Designing a minibinder against a bacterial group I intron-associated PD-(D/E)XK endonuclease

Target sequence: MAAARTTSKKGVATMATMDSNIKGDISMACVIAALTKKGISVAVPTTDNKRYDLVMDYNGKLYRMQVKTILYKPEENGLMVFKTVSSNSTKSKGYYERRYRHEEIEGFLAYCLELDKIYLAWVGEVPSTKFFMRTSETLNGQKQKVRYSYEYELDKKLAELEGEFTAVNQIESVRQ

Starting binder sequence: MEIYQVEVTFPRSPDETKTVYGAILASEDLSEIRARAVFAKVGDKPLLAFPLGGEYRTLDEAARAIQDAADEVYDRYFA

The two are predicted to dock like this:
């Protein structure tokens, strides 16, 4: 019996369209890979009873993050949106959505499949059940505040955290 | 853009298989065809994730690239 000698078989590939679970799995995979490339350690809970998908260890601080897939509509002035609620279903209540609180997560890592980009939004920056961003200026004369996607790109948001570390270090240096 | 799921299955023993996954993003006219990460699951979580980028001329070329990457992941981590 040579099972160990035969383990390097070529796999058999099948291709199918439109599996909604694949978007979420791809987003999770791409986010983990990107964080790892940046030297950010990632821990993933072994159970499904947590309100976060992963924990990132950035400069010694732990951030509980939800991973979301962005719906991108470039034809609508570069509209980007992701849900900021969990979807729940019970026999007594049926389908319902629940917001995340500060004690549950620190924020969201949202992935855009089309652009292969990750965006970061803190839970305190999320005022509703969806988070809207745009890659370009709207042409409809809209007066309400518009979020631009570049302000939420992962690298930019992480750099803002580094600025917080620098300020803390300067305070401690002065005290010494 | 439309998403095509690619599942690459490997027999490990008479009653066990291992599956490695990947996805193809393609425009409706197939003028843009791109691949995204290859990964294996632990339970229902997409762990052992590796980036797979690039543009391809056909869906078959993208699927082959995913299969080649999946074969390498399997050989390295599961064989």
């Amino acid at each position: 019996m040579a099972a160990a000698r035969t383990t390097s078989k070529k796999g058999v590939a099948t291709m199918a369209t439109m599996d909604s679970n694949i978007k979420g799995d791809i987003s999770m995979a791409c986010v983990i890979a990107a964080l790892t490339k940046k030297g950010i350690s990632v821990a993933v809970p072994t159970t499904d009873n947590k309100r976060y998908d992963l924990v990132m260890d950035y400069n010694g601080k732990l951030y509980r993050m939800q991973v979301k897939t962005i719906l991108y509509k470039p034809e609508e002035n570069g509209l980007m949106v992701f849900k900021t609620v969990s979807s729940n279903s019970t026999k007594s209540k049926g389908y319902y959505e629940r917001r995340y609180r500060h004690e549950e997560i620190e924020g969201f890592l949202a992935y855009c499949l089309e652009l292969d980009k990750i965006y970061l939004a803190w839970v305190g920056e999320v005022p509703s059940t969806k988070f809207f961003m745009r890659t370009s200026e709207t042409l409809n004369g809209q007066k309400q505040k518009v979020r631009y996607s570049y302000e939420y790109e992962l690298d930019k948001k992480l750099a803002e955290l580094e600025g917080e570390f620098t300020a803390v270090n300067q305070i401690e240096s002065v005290r010494q | 853009m439309e998403i095509y799921q690619v599942e690459v299955t490997f027999p490990r023993s008479p009653d066990e298989t291992k599956t490695v996954y990947g996805a193809i993003l393609a425009s409706e006219d197939l003028s843009e065809i791109r691949a995204r990460a290859v990964f294996a699951k632990v339970g229902d979580k997409p762990l052992l994730a590796f980036p797979l980028g690039g543009e391809y001329r056909t869906l078959d070329e993208a699927a082959r690239a995913i299969q080649d990457a999946a074969d390498e992941v399997y050989d390295r981590y599961f064989a």

All structures and binding outcomes here are computer predictions, not measurements.

Is a variant with Ile3 to Ser and Lys18 to Val worth synthesizing for tighter binding? Ile3, in the binder's first strand, pairs its backbone with target Met18 and touches target Leu113; Lys18 has no lasting contact. Likely yes: predicted binding improves, and this becomes the working design. Ser3 keeps the pairing and lies against Met18, while binder Gln5 gains a hydrogen bond to target Asp19's backbone. A smaller residue may let the strand settle, though Val18 could contribute from outside the interface.

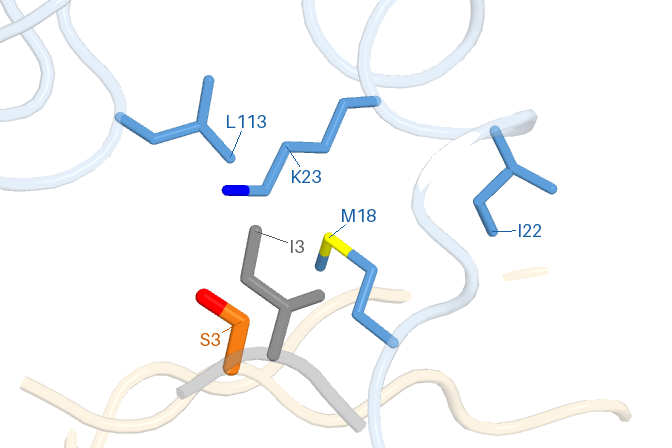
Ile3 to Ser near target Met18 and Leu113, with the old side chain gray, the new one orange and target residues blue. Throughout, dashed lines are the polar contacts of just the one model drawn; a bond that most other predictions lack is treated as absent in the text.

Are Ala37 to Val, Phe50 to Arg and Asp71 to Glu together a gain, a loss or neutral? Ala37 touches target Cys30, Phe50 grazes target Ala33, and Asp71, on the binder's helix, meets target Lys10 and Gly11. A predicted gain, so all three carry forward. Val37 stays against Cys30, Arg50 makes no lasting contact, and Glu71 adds contact with target Lys9 and a hydrogen bond to Lys10's backbone. Fuller packing or longer reach could explain it.

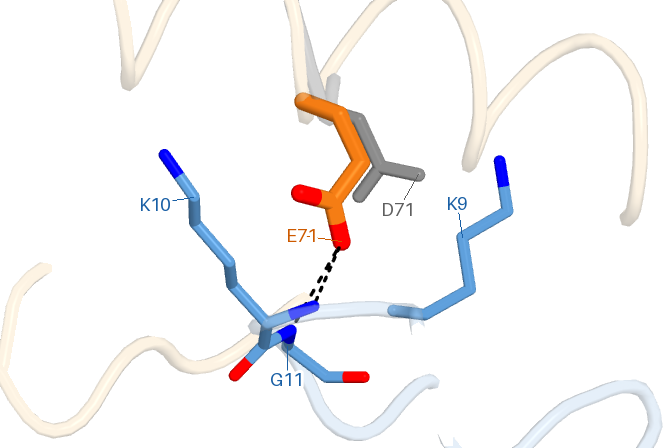
Asp71 to Glu beside target Lys9, Lys10 and Gly11.

What affinity change is expected from Gln5 to Met with Pro46 to Thr? Gln5 pairs with target Ala16, touches Met18 and Ile22, and hydrogen-bonds to Asp19's backbone; Pro46 rests against target Asp25 and Met28. A large predicted decrease, so the working design stands. Met5 keeps the pairing but loses the Asp19 bond, and Thr46 shifts to target Ala29 and Ile32. Losing glutamine's amide or proline's rigidity may be responsible.

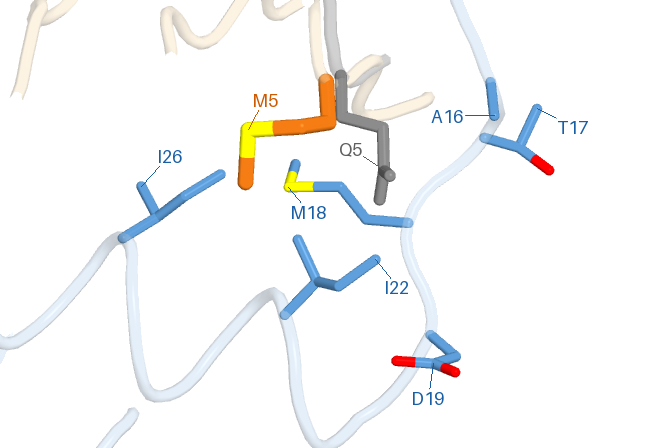
Gln5 to Met among target Ala16, Asp19, Ile22 and Ile26.

Would Arg64 to Asn, Asp68 to Leu and Glu71 to Gln be worth making? On the binder's helix, Arg64 has no regular partner, Asp68 forms a salt bridge with target Lys9, and Glu71 contacts target Lys9 through Gly11. Probably not; predicted binding looks unchanged, and none is kept. Asn64 and Leu68 stay clear of the target, while Gln71 hydrogen-bonds to the backbone of Lys9 and Gly11. The salt bridge seems dispensable, perhaps because it is exposed to water.

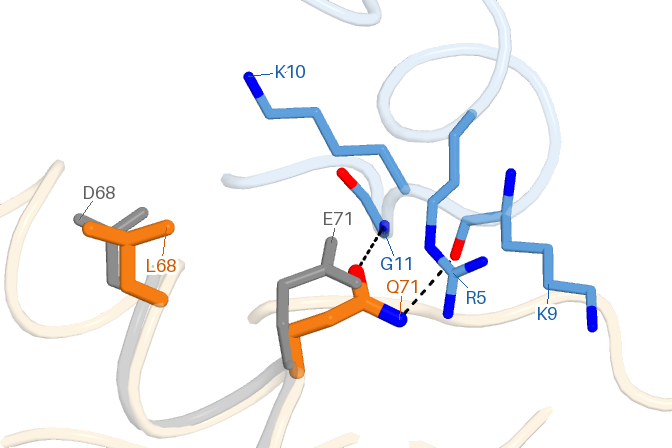
Glu71 to Gln and Asp68 to Leu near target Lys9, Lys10 and Gly11.

How should Asp68 to Met with Glu71 to Gln be classed? These replace the same two acids facing the target's Lys9 loop. As neutral in the predictions, leaving the working design in place. Met68 finds no partner, while Gln71 bonds to the loop's backbone and touches target Thr7. This lysine-bearing loop apparently needs no negative charge at either position.

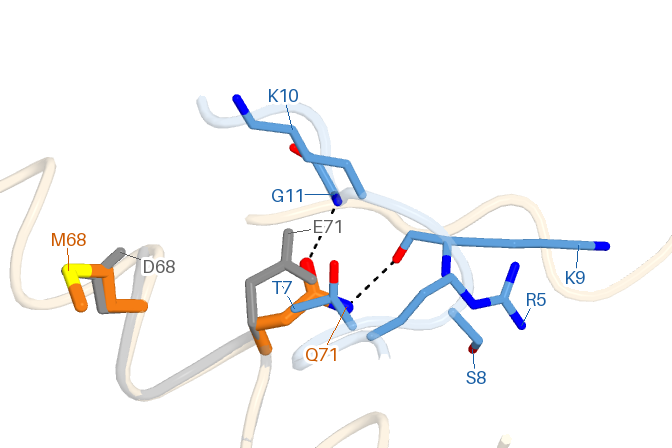
Glu71 to Gln and Asp68 to Met near target Thr7, Lys9 and Gly11.

How is affinity expected to respond to Ser3 to Ile with Val37 to Ala? Both restore starting residues; Ser3 contacts target Met18, and Val37 target Cys30. Predicted affinity decreases, so Ser3 and Val37 stay. The restored residues keep those partners, but binder Arg36 no longer lies against target Leu113. At least one of the earlier substitutions seems useful, possibly by positioning neighboring residues.

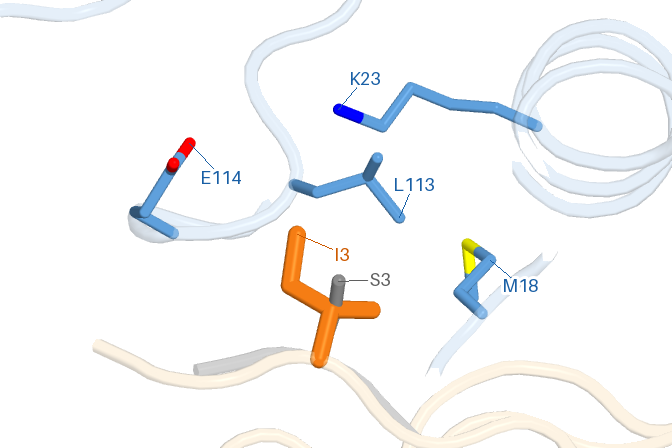
Ser3 to Ile near target Met18 and Leu113.

Does a variant with Ala23 to Gly and Phe39 to Ser merit synthesis? From the binder's sheet, Ala23 touches target Ile26, and Phe39 covers Asp25, Ile26 and Ala29 on a target helix. No, it is predicted to bind far worse and is dropped. Gly23 makes only glancing contact, Ser39 loses the helix, and binder Arg36 loses its hydrogen bonds to target Leu113 and Glu114. Removing so much nonpolar surface probably leaves the helix unsupported, and glycine may also loosen the sheet.

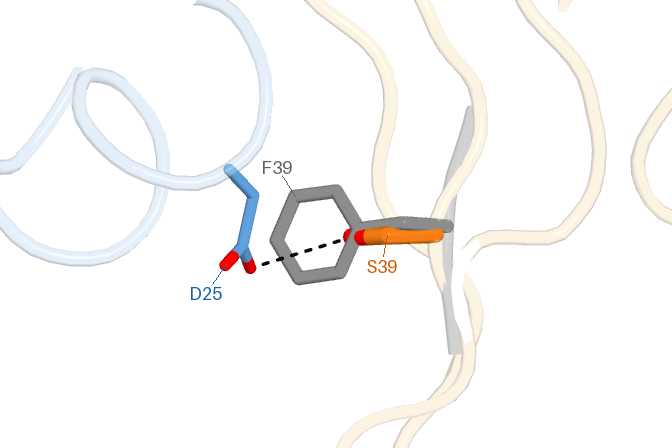
Phe39 to Ser near target Asp25, with the old binder laid onto the new pose.

Do Tyr4 to Phe, Phe10 to Leu and Arg36 to Glu amount to a gain, a loss or neither? Tyr4 touches target Met15 and Ala16, Phe10 touches target Lys10 and Gly11, and Arg36 hydrogen-bonds to the backbone of target Leu113 and Glu114, beside Asp116. A large predicted loss, and they are discarded. No reliable complex emerges, so new contacts are unknown. Glutamate cannot donate arginine's hydrogen bonds and would face acidic neighbors, making it a plausible but unproven cause.

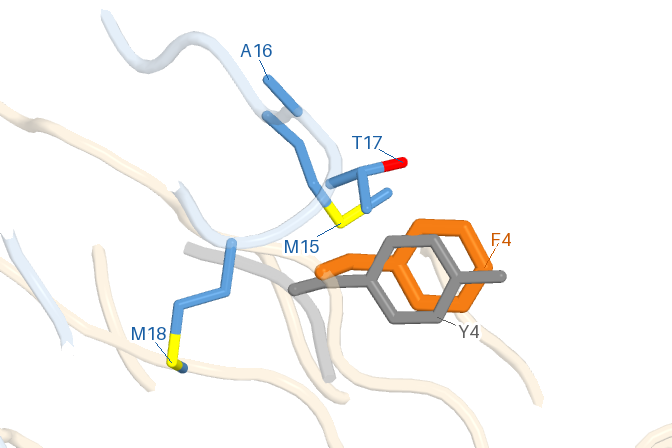
Tyr4 to Phe near target Met15 and Ala16, with the variant laid onto the earlier design's pose.

What should Phe39 to Met with Glu71 to Leu do to affinity? Phe39 covers target Asp25, Ile26 and Ala29, while Glu71 hydrogen-bonds to the backbone of target Lys10 and Gly11. An increase is predicted, and this becomes the working design. Met39 keeps the same partners, Leu71 trades hydrogen bonds for packing against target Ser8 and Lys10, and binder Thr9 gains a bond to target Val12's backbone. Flexible methionine may fit the helix better, or leucine may suit lysine's hydrocarbon stem.

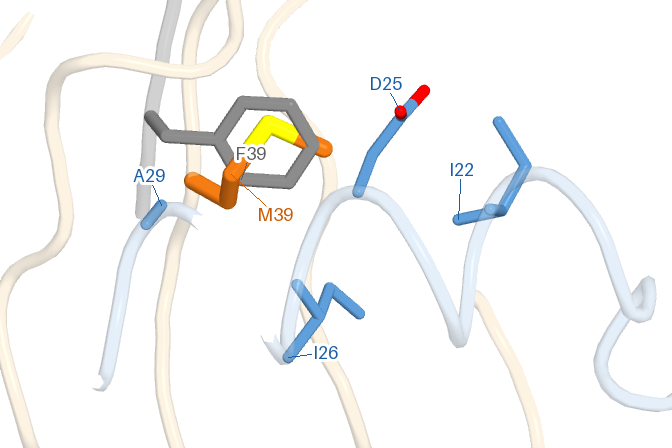
Phe39 to Met against target Asp25, Ile26 and Ala29.

Is Met39 to Ala with Asp75 to Gly worth synthesizing? Met39 sits against target Asp25, Ile26 and Ala29, while Asp75 only brushes target Thr7 and Ser8. No, predicted binding is far worse, so neither is adopted. The model cannot place this binder with confidence. As with serine, a short residue at 39 probably leaves a gap, though glycine could also weaken the binder's helix.

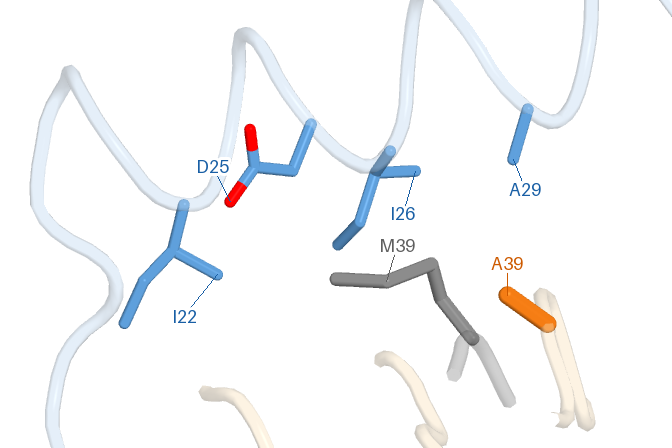
Met39 to Ala near target Asp25, Ile26 and Ala29.

Where does a variant with Tyr4 to Trp, Arg36 to Glu and Lys41 to Glu fall: gain, loss or neutral? Tyr4 touches target Met15 and Thr17, Arg36 holds the target's Leu113 loop, and Lys41 forms a salt bridge with target Asp25. It is a large predicted loss and is set aside. There is no trustworthy arrangement to inspect. Both glutamates would face acidic target residues, suggesting repulsion, although tryptophan's bulk cannot be excluded.

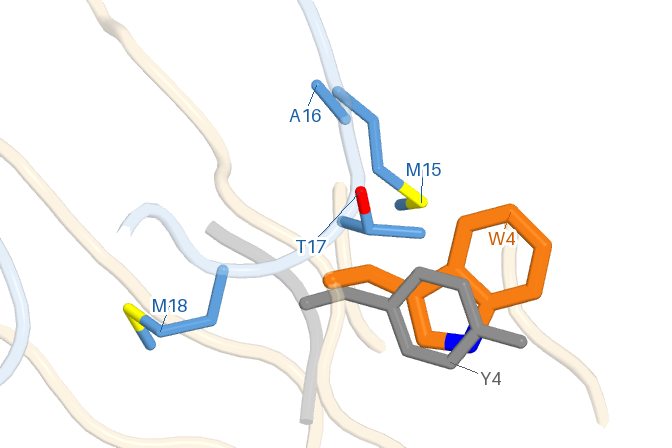
Tyr4 to Trp near target Met15 and Thr17, with the variant laid onto the earlier design's pose.

What affinity shift is expected for Val8 to Phe, Pro46 to Arg and Leu71 to Ala? Val8 touches target Gly11, Pro46 meets target Asp25, Met28 and Ala29, and Leu71 rests against target Ser8 and Lys10. A large predicted decrease, so the working design holds. Phe8 touches target Ala13 instead, while Arg46 and Ala71 lose contact. Both variants replacing Pro46 fare badly, hinting that its compact ring suits the target helix, but neither changes it alone.

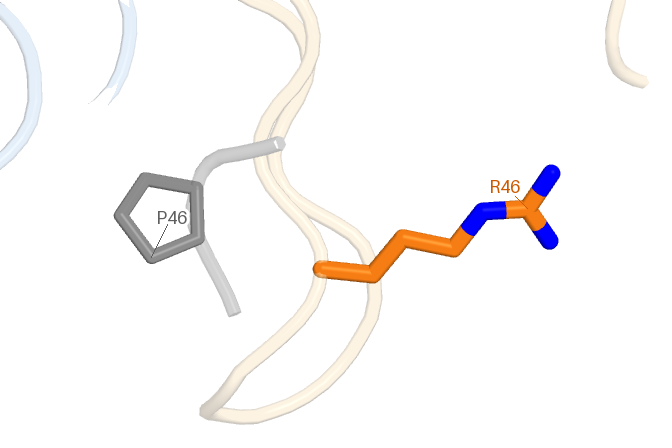
Pro46 to Arg, with the old binder laid onto the new pose and no target residue close enough to draw.

Would Tyr4 to Phe with Lys45 to Gln repay synthesis? Tyr4 touches target Met15 and Thr17; Lys45 hydrogen-bonds to target Pro45's backbone and forms a salt bridge with target Asp48. Probably not; predicted binding is about the same, and neither is kept. Phe4 retains Met15, while Gln45 merely skims target Val44 and Pro45. The tyrosine hydroxyl and this salt bridge both appear expendable.

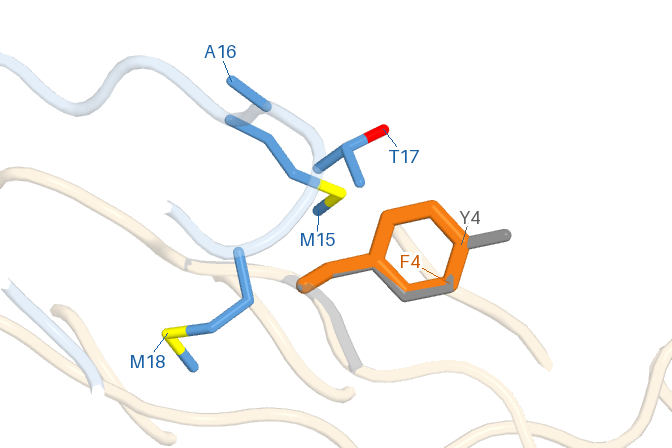
Tyr4 to Phe near target Met15 and Thr17.

Do Tyr4 to Leu, Asp68 to Trp and Asp75 to Glu count as a gain, a loss or neutral? Tyr4 touches target Met15 and Thr17, Asp68 now forms its salt bridge with target Lys10, and Asp75 grazes target Thr7 and Ser8. Neutral, as predicted, so the working design remains. Leu4 keeps Met15, Trp68 lies against Lys10, and Glu75 makes no lasting contact. Nonpolar contact with Met15 seems sufficient at position 4, even without a ring.

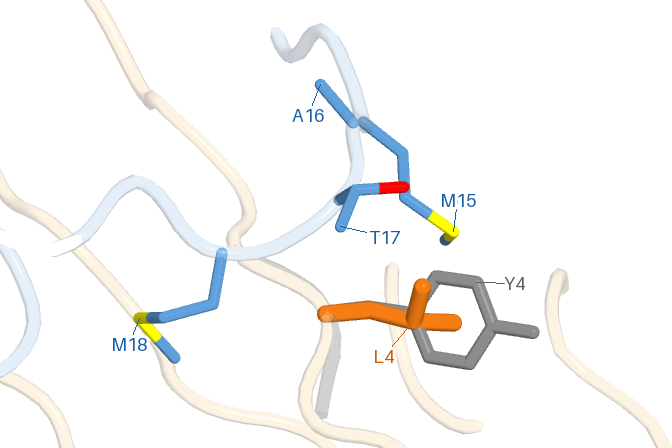
Tyr4 to Leu near target Met15 and Thr17.

What is the expected effect on affinity of Tyr4 to Phe with Met39 to Phe? Tyr4 touches target Met15 and Thr17, and Met39 target Asp25, Ile26 and Ala29. A predicted decrease, so both are left behind. Phe4 touches target Met15 and Ala16, and Phe39 adds target Ile22, but binder Thr9 loses a bond to target Val12 and Lys41 packs less against Asp25. Since Phe4 was tolerated alongside Gln45, the rigid ring at 39 is the likelier cause.

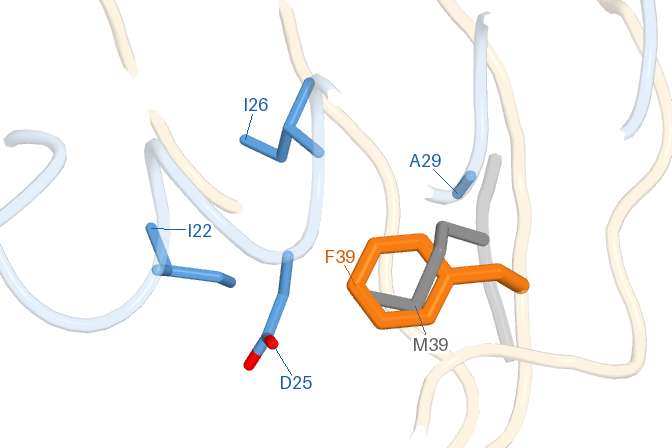
Met39 to Phe among target Ile22, Asp25, Ile26 and Ala29.

Is Leu47 to Ala with Ala79 to Thr worth making? Leu47, in the binder's fourth strand, lightly touches target Ala29, Ile32 and Val44, while Ala79 ends the chain without a target partner. No, it is predicted to bind far worse and is not kept. No dependable complex is found. Such light contacts do not explain the drop; Leu47 may support the binder's own fold.

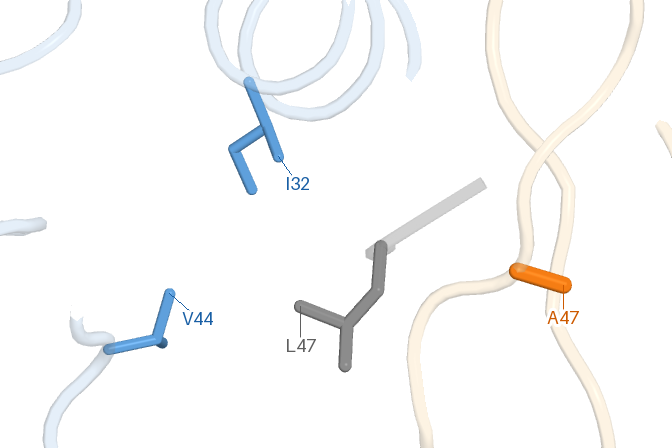
Leu47 to Ala near target Ile32 and Val44, with the variant laid onto the earlier design's pose.

The best design overall carries Ile3 to Ser, Lys18 to Val, Ala37 to Val, Phe39 to Met, Phe50 to Arg and Asp71 to Leu. It is predicted to bind far better than the starting binder, with a confidently modelled interface.

Final binder sequence: MESYQVEVTFPRSPDETVTVYGAILASEDLSEIRARVVMAKVGDKPLLARPLGGEYRTLDEAARAIQDAALEVYDRYFA

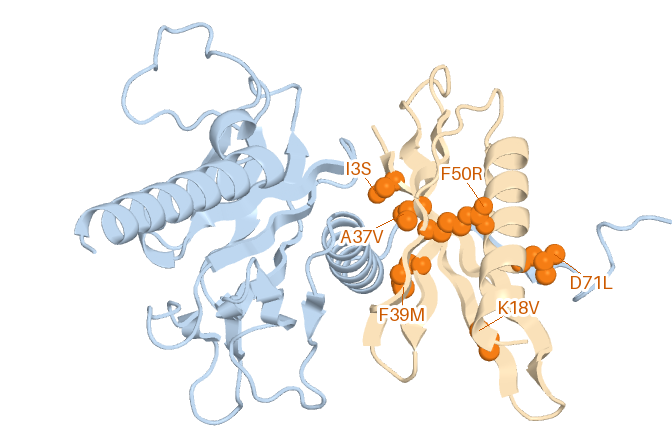
The final complex, with the target pale blue, the binder pale orange and side chains that differ from the start as orange spheres.

What does this target want from a binder? The predictions favor a strand, binder residues 3 to 9, that pairs its backbone with target Val12 through Met18. Along it they favor Gln5 reaching target Asp19, a nonpolar surface at position 4 against target Met15, and possibly a small residue at 3. Against the target helix spanning Asp25 to Cys30, they favor flexible, nonpolar Met39 together with Val37 and Pro46. Binder Arg36 and Lys41 supply positive charge near target Glu114, Asp116 and Asp25, while Leu71 suits the target's Lys10 loop. The salt bridges from binder positions 45 and 68 appear optional.

The predictions disfavor acids at binder positions 36 and 41, short side chains at 39, replacing Gln5 or Pro46, and trimming Ala23 or Leu47. Every substitution was tested in combination, so each single-position preference remains an inference.